Client: The target is a phage protein from Staphylococcus, possibly just one domain of it. Where is the binding site?

Consultant: It spans strands, a short helix and neighbouring loops near the C-terminus, with exposed tryptophans among polar and charged residues. All structures and binding outcomes here are computed estimates, not measurements.

Client: The target sequence is: MKIKTKKQLNLPQLIEYAWENGIKGETFYARETGMENVHFNTSGRAEFSSVHQFSSDDYFTVEVADEITEDTEFQNIVEVTTDDLFATWEDASISTWKSEYSKEFHAYIDGEFKCIWRDGKLVE

The starting design, a 92-residue minibinder, is: NAVYRALRDMLREIERAVEDFDPEFREEMERAFRVLRDMIDNEESLDDLIHTIKRIIFEVQREYPGDPEAKVVIKLLQPLVKSVIAAHRAQQ

Predicted complex (target, then binder):
């Protein structure tokens, strides 16, 4: 199962991400208020602002799809035990709270509570 | 055994933290803590201890929604159950 997470990428990482993922017709800005940008046109070519310079310290916030792991932390998860008790854990990962009595873990994703782990395995 | 001795010490600190709570709530919590203390003293399986602590947390969340003293008990029990989980994993 994948979830969208926000990552900060520097310029080389942004270009690699965009080309590997076929990004077209999108613009990414360095920092939230910066005028420095990279535009990936409809053919996927990178276009840079003609008047601005970038450095290794410039970062772009990009929403990426990442695989959930047992170490992924969520603001809240709900554990269901083998005898159907429910426990809510804050700022937690499955790996922190998992035990032999754990049946399911649920996380709030995209407006819904979704089962992300069941019977010893991450949900595919 | 050193693991159960450490767990007993942690439980004792939790018992001390609730001494000044509302008497009726404190008596309820002390009954639950007595179950844990007996399990620790009898060196019952760490797996059963984990499950029992989680059961106590669930029951407190359900019976005392929004109660400030209940929130404190839940927060104090979390490090205890984490310690039991860590000890159980170290034995595997």
């Amino acid at each position: 199962m994948k979830i969208k997470t926000k990552k900060q990428l520097n310029l080389p990482q942004l270009i690699e991400y965009a080309w590997e993922n076929g990004i077209k017709g999108e613009t990414f800005y360095a920092r939230e208020t910066g005028m420095e940008n990279v535009h990936f046109n409809t053919s996927g070519r990178a276009e840079f602002s003609s008047v601005h310079q970038f450095s290794s310290d410039d970062y772009f916030t990009v929403e990426v799809a990442d695989e959930i792991t047992e170490d992924t932390e969520f603001q809240n998860i709900v554990e269901v035990t083998t005898d159907d008790l429910f426990a809510t854990w804050e700022d937690a990962s499955i790996s922190t709270w998992k035990s032999e009595y754990s049946k399911e873990f649920h996380a709030y994703i995209d407006g819904e509570f979704k089962c992300i782990w069941r019977d010893g395995k991450l949900v595919e | 055994n050193a693991v159960y001795r450490a767990l007993r010490d942690m439980l004792r600190e939790i018992e001390r933290a609730v001494e000044d709570f509302d008497p009726e709530f404190r008596e309820e919590m002390e009954r639950a803590f007595r179950v844990l203390r007996d399990m620790i003293d009898n060196e019952e399986s760490l797996d059963d201890l984990i499950h029992t602590i989680k059961r106590i947390i669930f029951e407190v969340q359900r019976e005392y929604p929004g109660d400030p003293e209940a929130k404190v008990v839940i927060k104090l029990l979390q490090p205890l159950v984490k310690s039991v989980i860590a000890a159980h994993r170290a034995q595997q």

How do they meet?

Consultant: Through the binder's third and fourth helices. Helix 3 lies along the target's strands, and its Lys54 forms a salt bridge with target Glu79. Helix 4 runs past target Trp97.

Client: What happens when binder Lys82, in helix 4, goes to Pro?

Consultant: Predicted affinity decreases. Proline touches target Thr96 and Trp97 as lysine does, but binder Arg89 loses its hydrogen bond to the backbone of target Lys98. Proline lacks the amide hydrogen a helix needs, so it may distort this stretch.

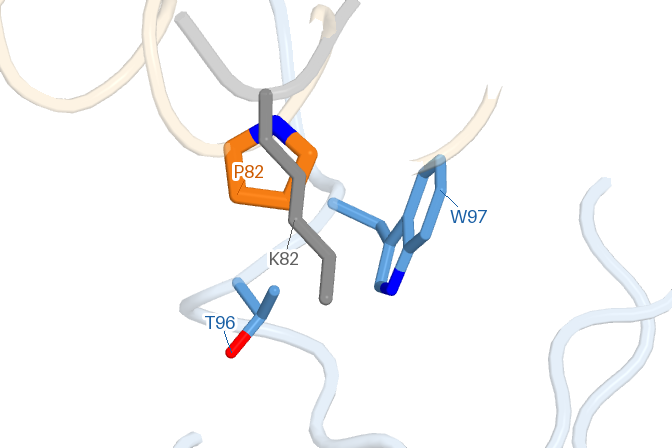
Lys82 to Pro beside target Thr96 and Trp97, with the old side chain gray, the new one orange and target residues blue. In every panel, a dashed line is a polar contact in that particular model; some don't hold up in repeat predictions, and the text doesn't count them.

Client: And Ile50 to Met, in binder helix 3?

Consultant: The modelled interface deteriorates. Either residue only grazes target Ser99, while binder Asp47 stops resting against target Glu100. Flexible methionine may support this region less well than branched isoleucine.

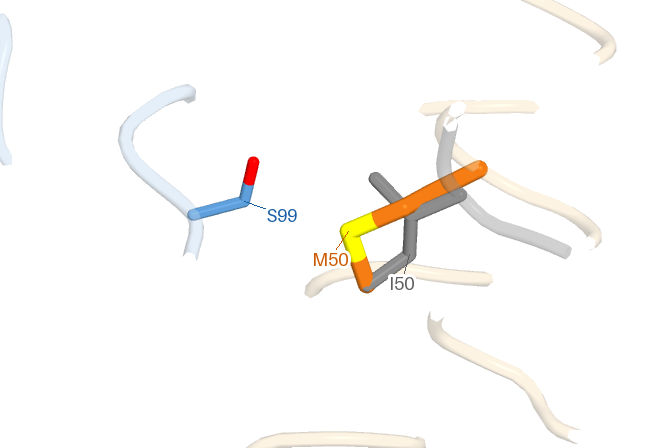
Ile50 to Met near target Ser99.

Client: How does binder Gln78 to Phe, in helix 4, fare?

Consultant: Predicted affinity decreases sharply. Both side chains lie against target Trp89 and Trp97, so the contacts don't explain it. Perhaps a slim, polar side chain fits beside those rings better than another rigid ring does.

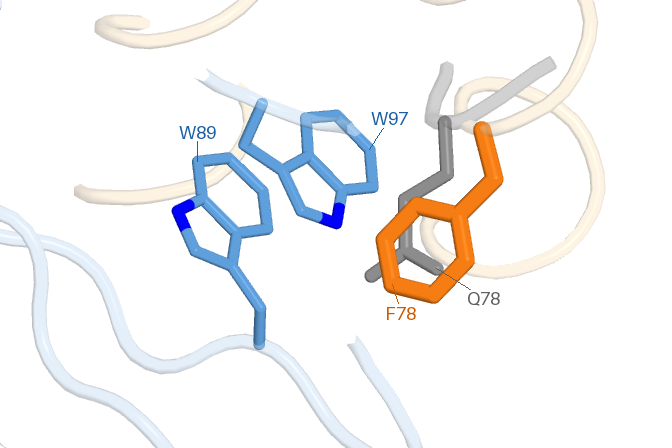
Gln78 to Phe beside target Trp89 and Trp97.

Client: What about binder His88 to Phe, near the end of that helix?

Consultant: The modelled interface improves, making this variant the running best. Histidine hardly reaches target Glu100, whereas phenylalanine settles against it. Glutamate has a short hydrocarbon stem, which a nonpolar ring could cover.

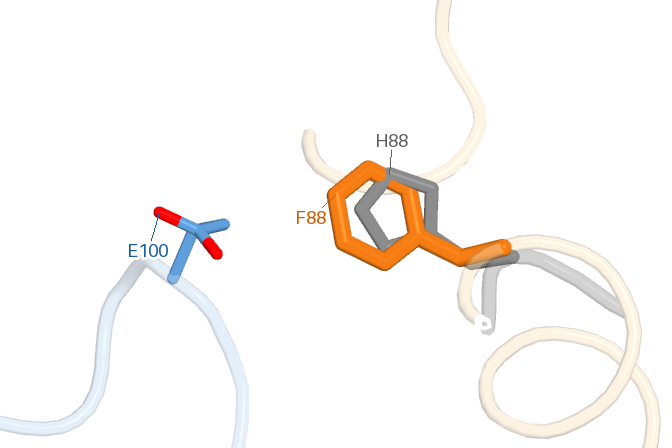
His88 to Phe beside target Glu100.

Client: Suppose that Phe88 then goes to Arg.

Consultant: The modelled interface deteriorates severely, and no reliable binding arrangement emerges. Arginine could in principle pair with target Glu100, but target Lys98 and binder Arg89 are nearby positive charges. I infer that nonpolar packing suits this spot better than added charge.

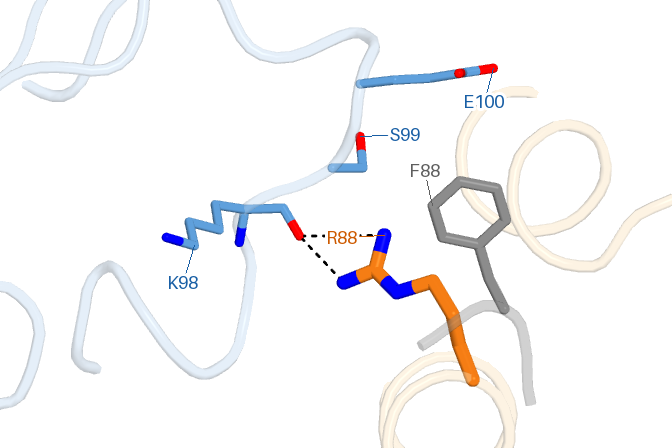
Phe88 to Arg with target Lys98, Ser99 and Glu100.

Client: What do binder His51 to Phe and Gln61 to Leu do together in helix 3?

Consultant: There is a large decrease in predicted affinity, with the binder's placement uncertain. In the running best, His51 touches target Thr81 and Tyr101 and hydrogen-bonds to Asp83, a bond phenylalanine cannot make. Gln61 skims target Phe86, Ala87 and Thr88. Both positions lose polar groups, and either could be responsible.

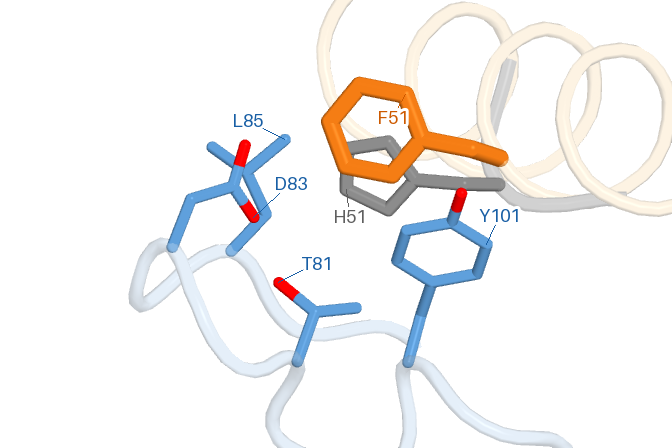
His51 to Phe with target Thr81, Asp83, Leu85 and Tyr101.

Client: And binder Gln61 to Tyr alone?

Consultant: Predicted affinity decreases steeply. Of glutamine's light contacts, tyrosine retains only target Thr88. Binder Phe58 gains contact with target Thr81, Ala87 and Trp89, but binder His51 loses both Thr81 and its bond to Asp83. The bulky ring may reseat the helix, and the new packing does not appear to compensate.

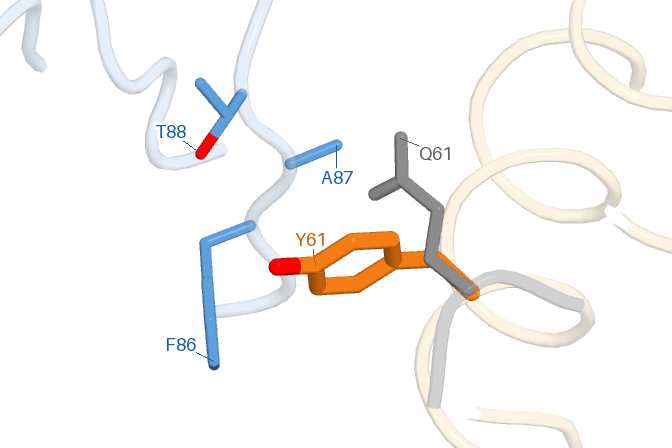
Gln61 to Tyr near target Phe86, Ala87 and Thr88.

Client: How about binder Ile57 to Phe with Gln61 to Ser?

Consultant: The modelled interface deteriorates greatly, leaving no dependable picture of the complex. Ile57, in helix 3, rests on target Trp89, where a ring might be too large. Serine might fall short of the strand that glutamine brushes. This variant cannot separate those effects.

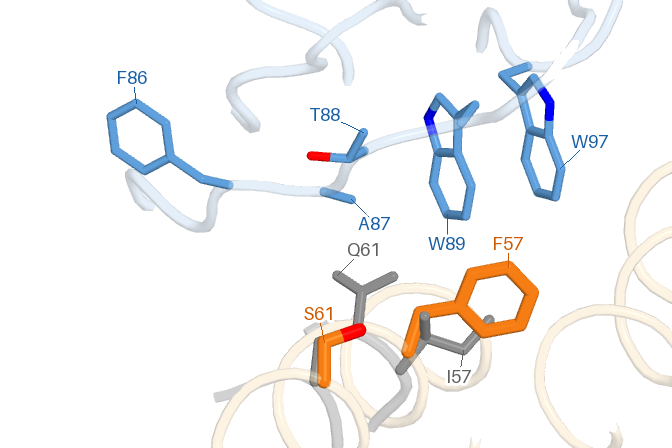
Ile57 to Phe and Gln61 to Ser, with target Phe86, Ala87, Thr88, Trp89 and Trp97.

Client: What comes of binder Phe58 to Leu, also in helix 3?

Consultant: A large decrease in predicted affinity. Leucine keeps phenylalanine's contacts with target Leu85 and Phe86. However, binder His51 leaves target Thr81, and binder Asp47 sits close to the like-charged target Glu100. These shifts suggest altered seating, though they hardly explain the size of the loss.

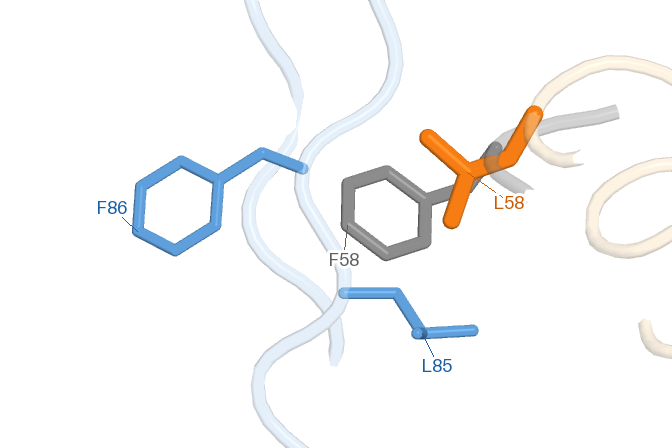
Phe58 to Leu beside target Leu85 and Phe86.

Client: What of binder Val81 to Tyr with Arg89 to Pro, in helix 4?

Consultant: The modelled interface deteriorates drastically, and the binder has no well-defined position. Val81 sits on target Trp97, which tyrosine could crowd. Arg89 hydrogen-bonds to the backbone of target Ser95 and Lys98, which proline cannot do. Either substitution might account for the result.

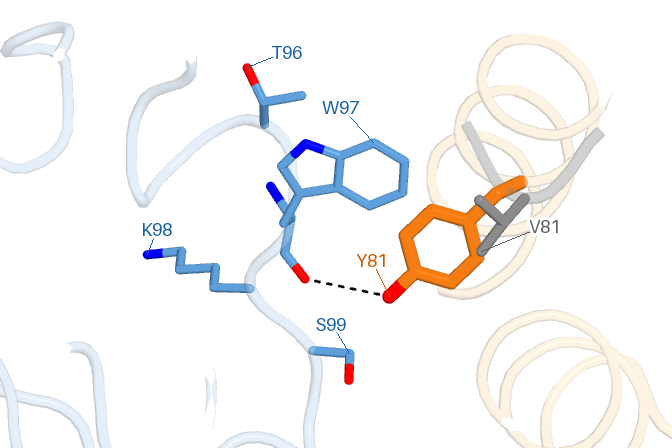
Val81 to Tyr with target Thr96, Trp97, Lys98 and Ser99.

Client: And binder Val81 to Gly with Ile85 to Leu, in the same helix?

Consultant: Predicted affinity increases, so both join Phe88 in the running best. Both original residues press on target Trp97. Glycine scarcely touches it, while leucine keeps that contact and reaches target Ser99. Binder His51 also gains contact with target Leu85. Removing valine may let the helix settle closer, but neither substitution can take the credit alone.

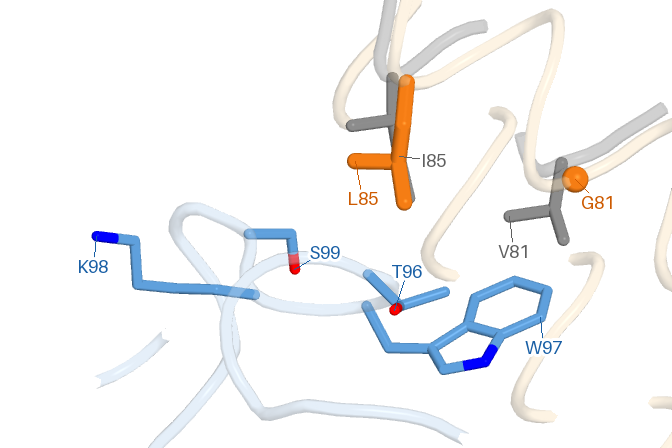
Val81 to Gly and Ile85 to Leu, with target Thr96, Trp97, Lys98 and Ser99.

Client: What follows from binder Lys54 to Glu plus Phe58 to Tyr?

Consultant: Predicted affinity decreases heavily, and no trustworthy complex forms. Besides its salt bridge to target Glu79, Lys54 touches target Trp89 and hydrogen-bonds to Ser99 and the Trp97 backbone. Glutamate would bring negative charge to those oxygen-rich partners. That is a plausible cause, but tyrosine also adds a hydroxyl near target Leu85 and Phe86, so the blame is unresolved.

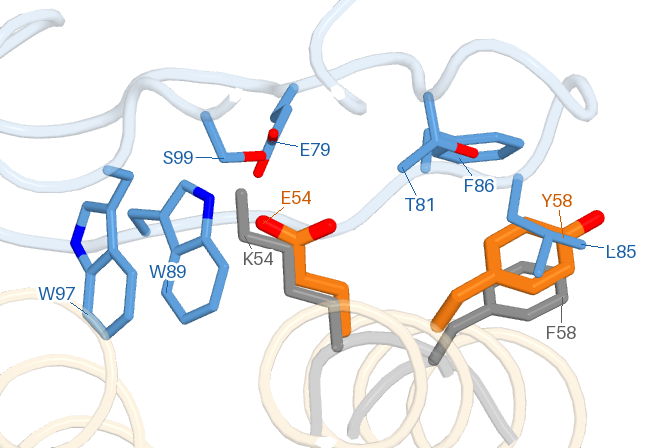
Lys54 to Glu and Phe58 to Tyr, with target Glu79, Leu85, Phe86, Trp89, Trp97 and Ser99.

Client: And binder Phe58 to Ala?

Consultant: The modelled interface improves, and Ala58 enters the running best. It trades target Leu85 and Phe86 for Ala87. Binder Gln61 now lies against target Thr88, although binder His51 lets go of target Leu85. A methyl group may allow a closer approach to the strand. Smaller is not automatically better, given leucine's result, though that variant had a different helix 4.

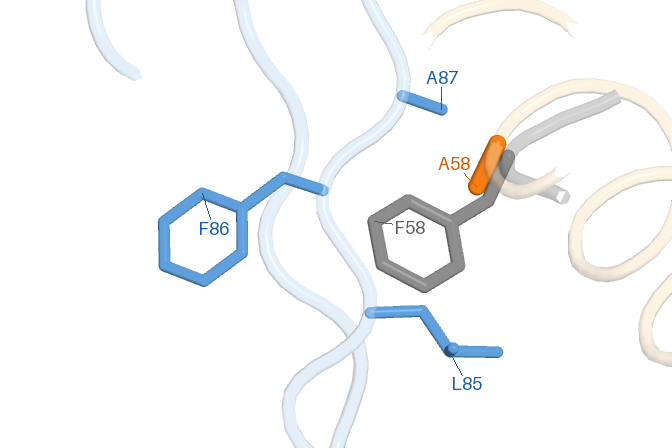
Phe58 to Ala with target Leu85, Phe86 and Ala87.

Client: What happens with binder Arg55 to Lys and Lys82 to Pro together?

Consultant: The modelled interface deteriorates considerably. At position 55, in helix 3, lysine touches target Leu85 just as arginine does. Pro82 keeps target Trp97 and adds Thr96, so lost contacts are not the explanation. Its earlier result makes proline the likelier cause.

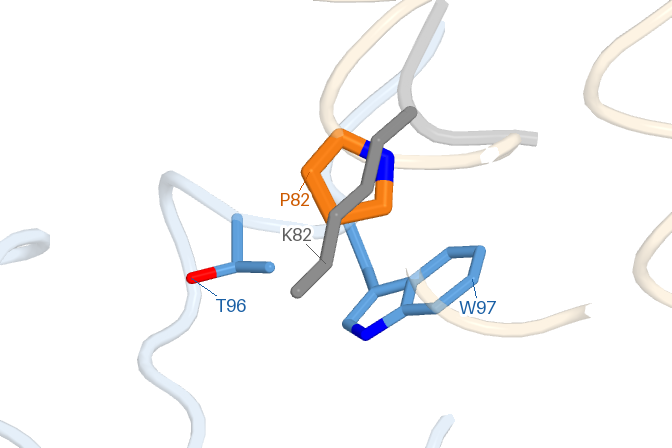
Lys82 to Pro beside target Thr96 and Trp97.

Client: And binder Arg55 to Lys by itself?

Consultant: Predicted affinity is essentially unchanged, and the running best keeps arginine. Both offer a positive charge and a long hydrocarbon stem against target Leu85. This points further to proline as the problem in the previous variant.

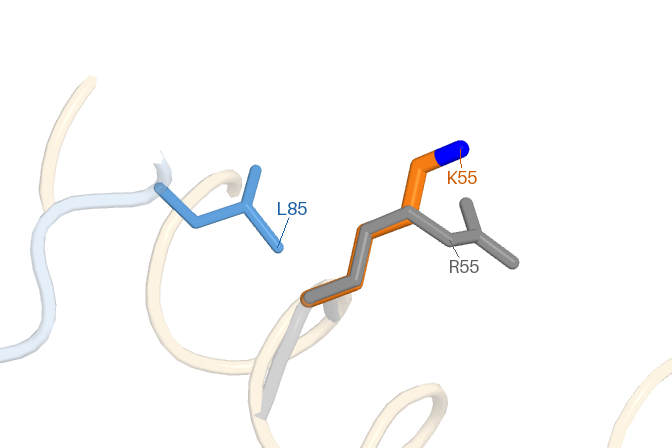
Arg55 to Lys beside target Leu85.

Client: What if binder Asp48 to Glu accompanies Arg55 to Lys?

Consultant: The modelled interface holds about level, and neither is carried forward. Lys55 again meets target Leu85. Asp48, in helix 3, hydrogen-bonds to target Tyr101, whereas the longer glutamate only brushes it. That bond seems dispensable here.

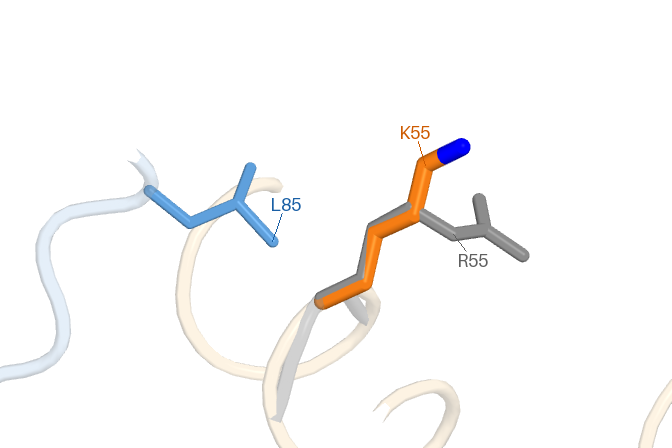
Arg55 to Lys beside target Leu85.

Client: How does binder Arg12 to Asp fare?

Consultant: Predicted affinity stays much the same, so the running best stands. This position is in helix 1, and neither residue makes lasting contact with the target, which probably explains why reversing its charge matters little.

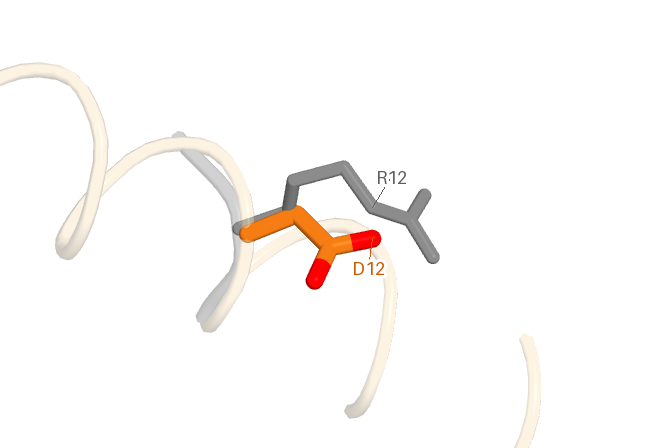
Arg12 to Asp, with no target residue close enough to be drawn.

Client: Which design is best overall?

Consultant: The one carrying His88 to Phe, Val81 to Gly, Ile85 to Leu and Phe58 to Ala. Its modelled interface is confidently placed and greatly improved over the start. Its sequence is: NAVYRALRDMLREIERAVEDFDPEFREEMERAFRVLRDMIDNEESLDDLIHTIKRIIAEVQREYPGDPEAKVVIKLLQPLGKSVLAAFRAQQ

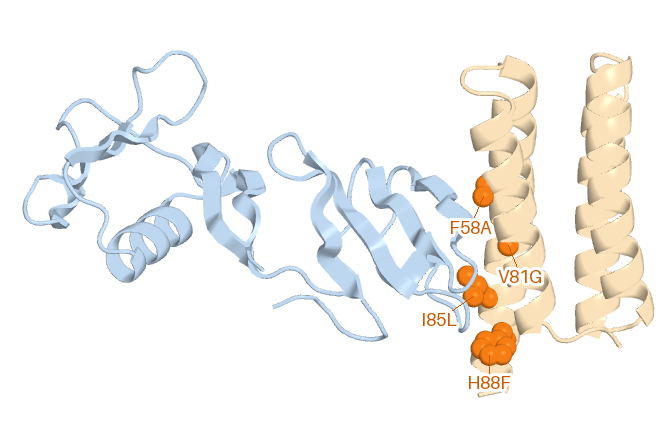
The final complex, with the target pale blue, the binder pale orange and side chains that differ from the start as orange spheres.

Client: So what does this target want from a binder?

Consultant: The predictions favor two helices fitted closely around target Trp89 and Trp97, with well-placed polar anchors. In helix 3, they favor positive Lys54 at target Glu79, a hydrogen-bonding His51 at target Asp83, and aliphatic Ile57 on target Trp89, although those positions only change in paired substitutions. Small Ala58 suits target Ala87, and Gln61 hydrogen-bonds to the backbone of target Thr88. Binder position 55 accepts arginine or lysine.

In helix 4, they favor slim Gln78 against the tryptophans, and Gly81 paired with Leu85, alongside Lys82, at target Trp97. Nonpolar Phe88 covers target Glu100, while Arg89 supplies hydrogen bonds to the target backbone.

On the binder, the predictions argue against proline at 82, phenylalanine at 78, tyrosine at 61, leucine at 58, methionine at 50 and arginine at 88. They favor close fit over simply adding bulk or charge.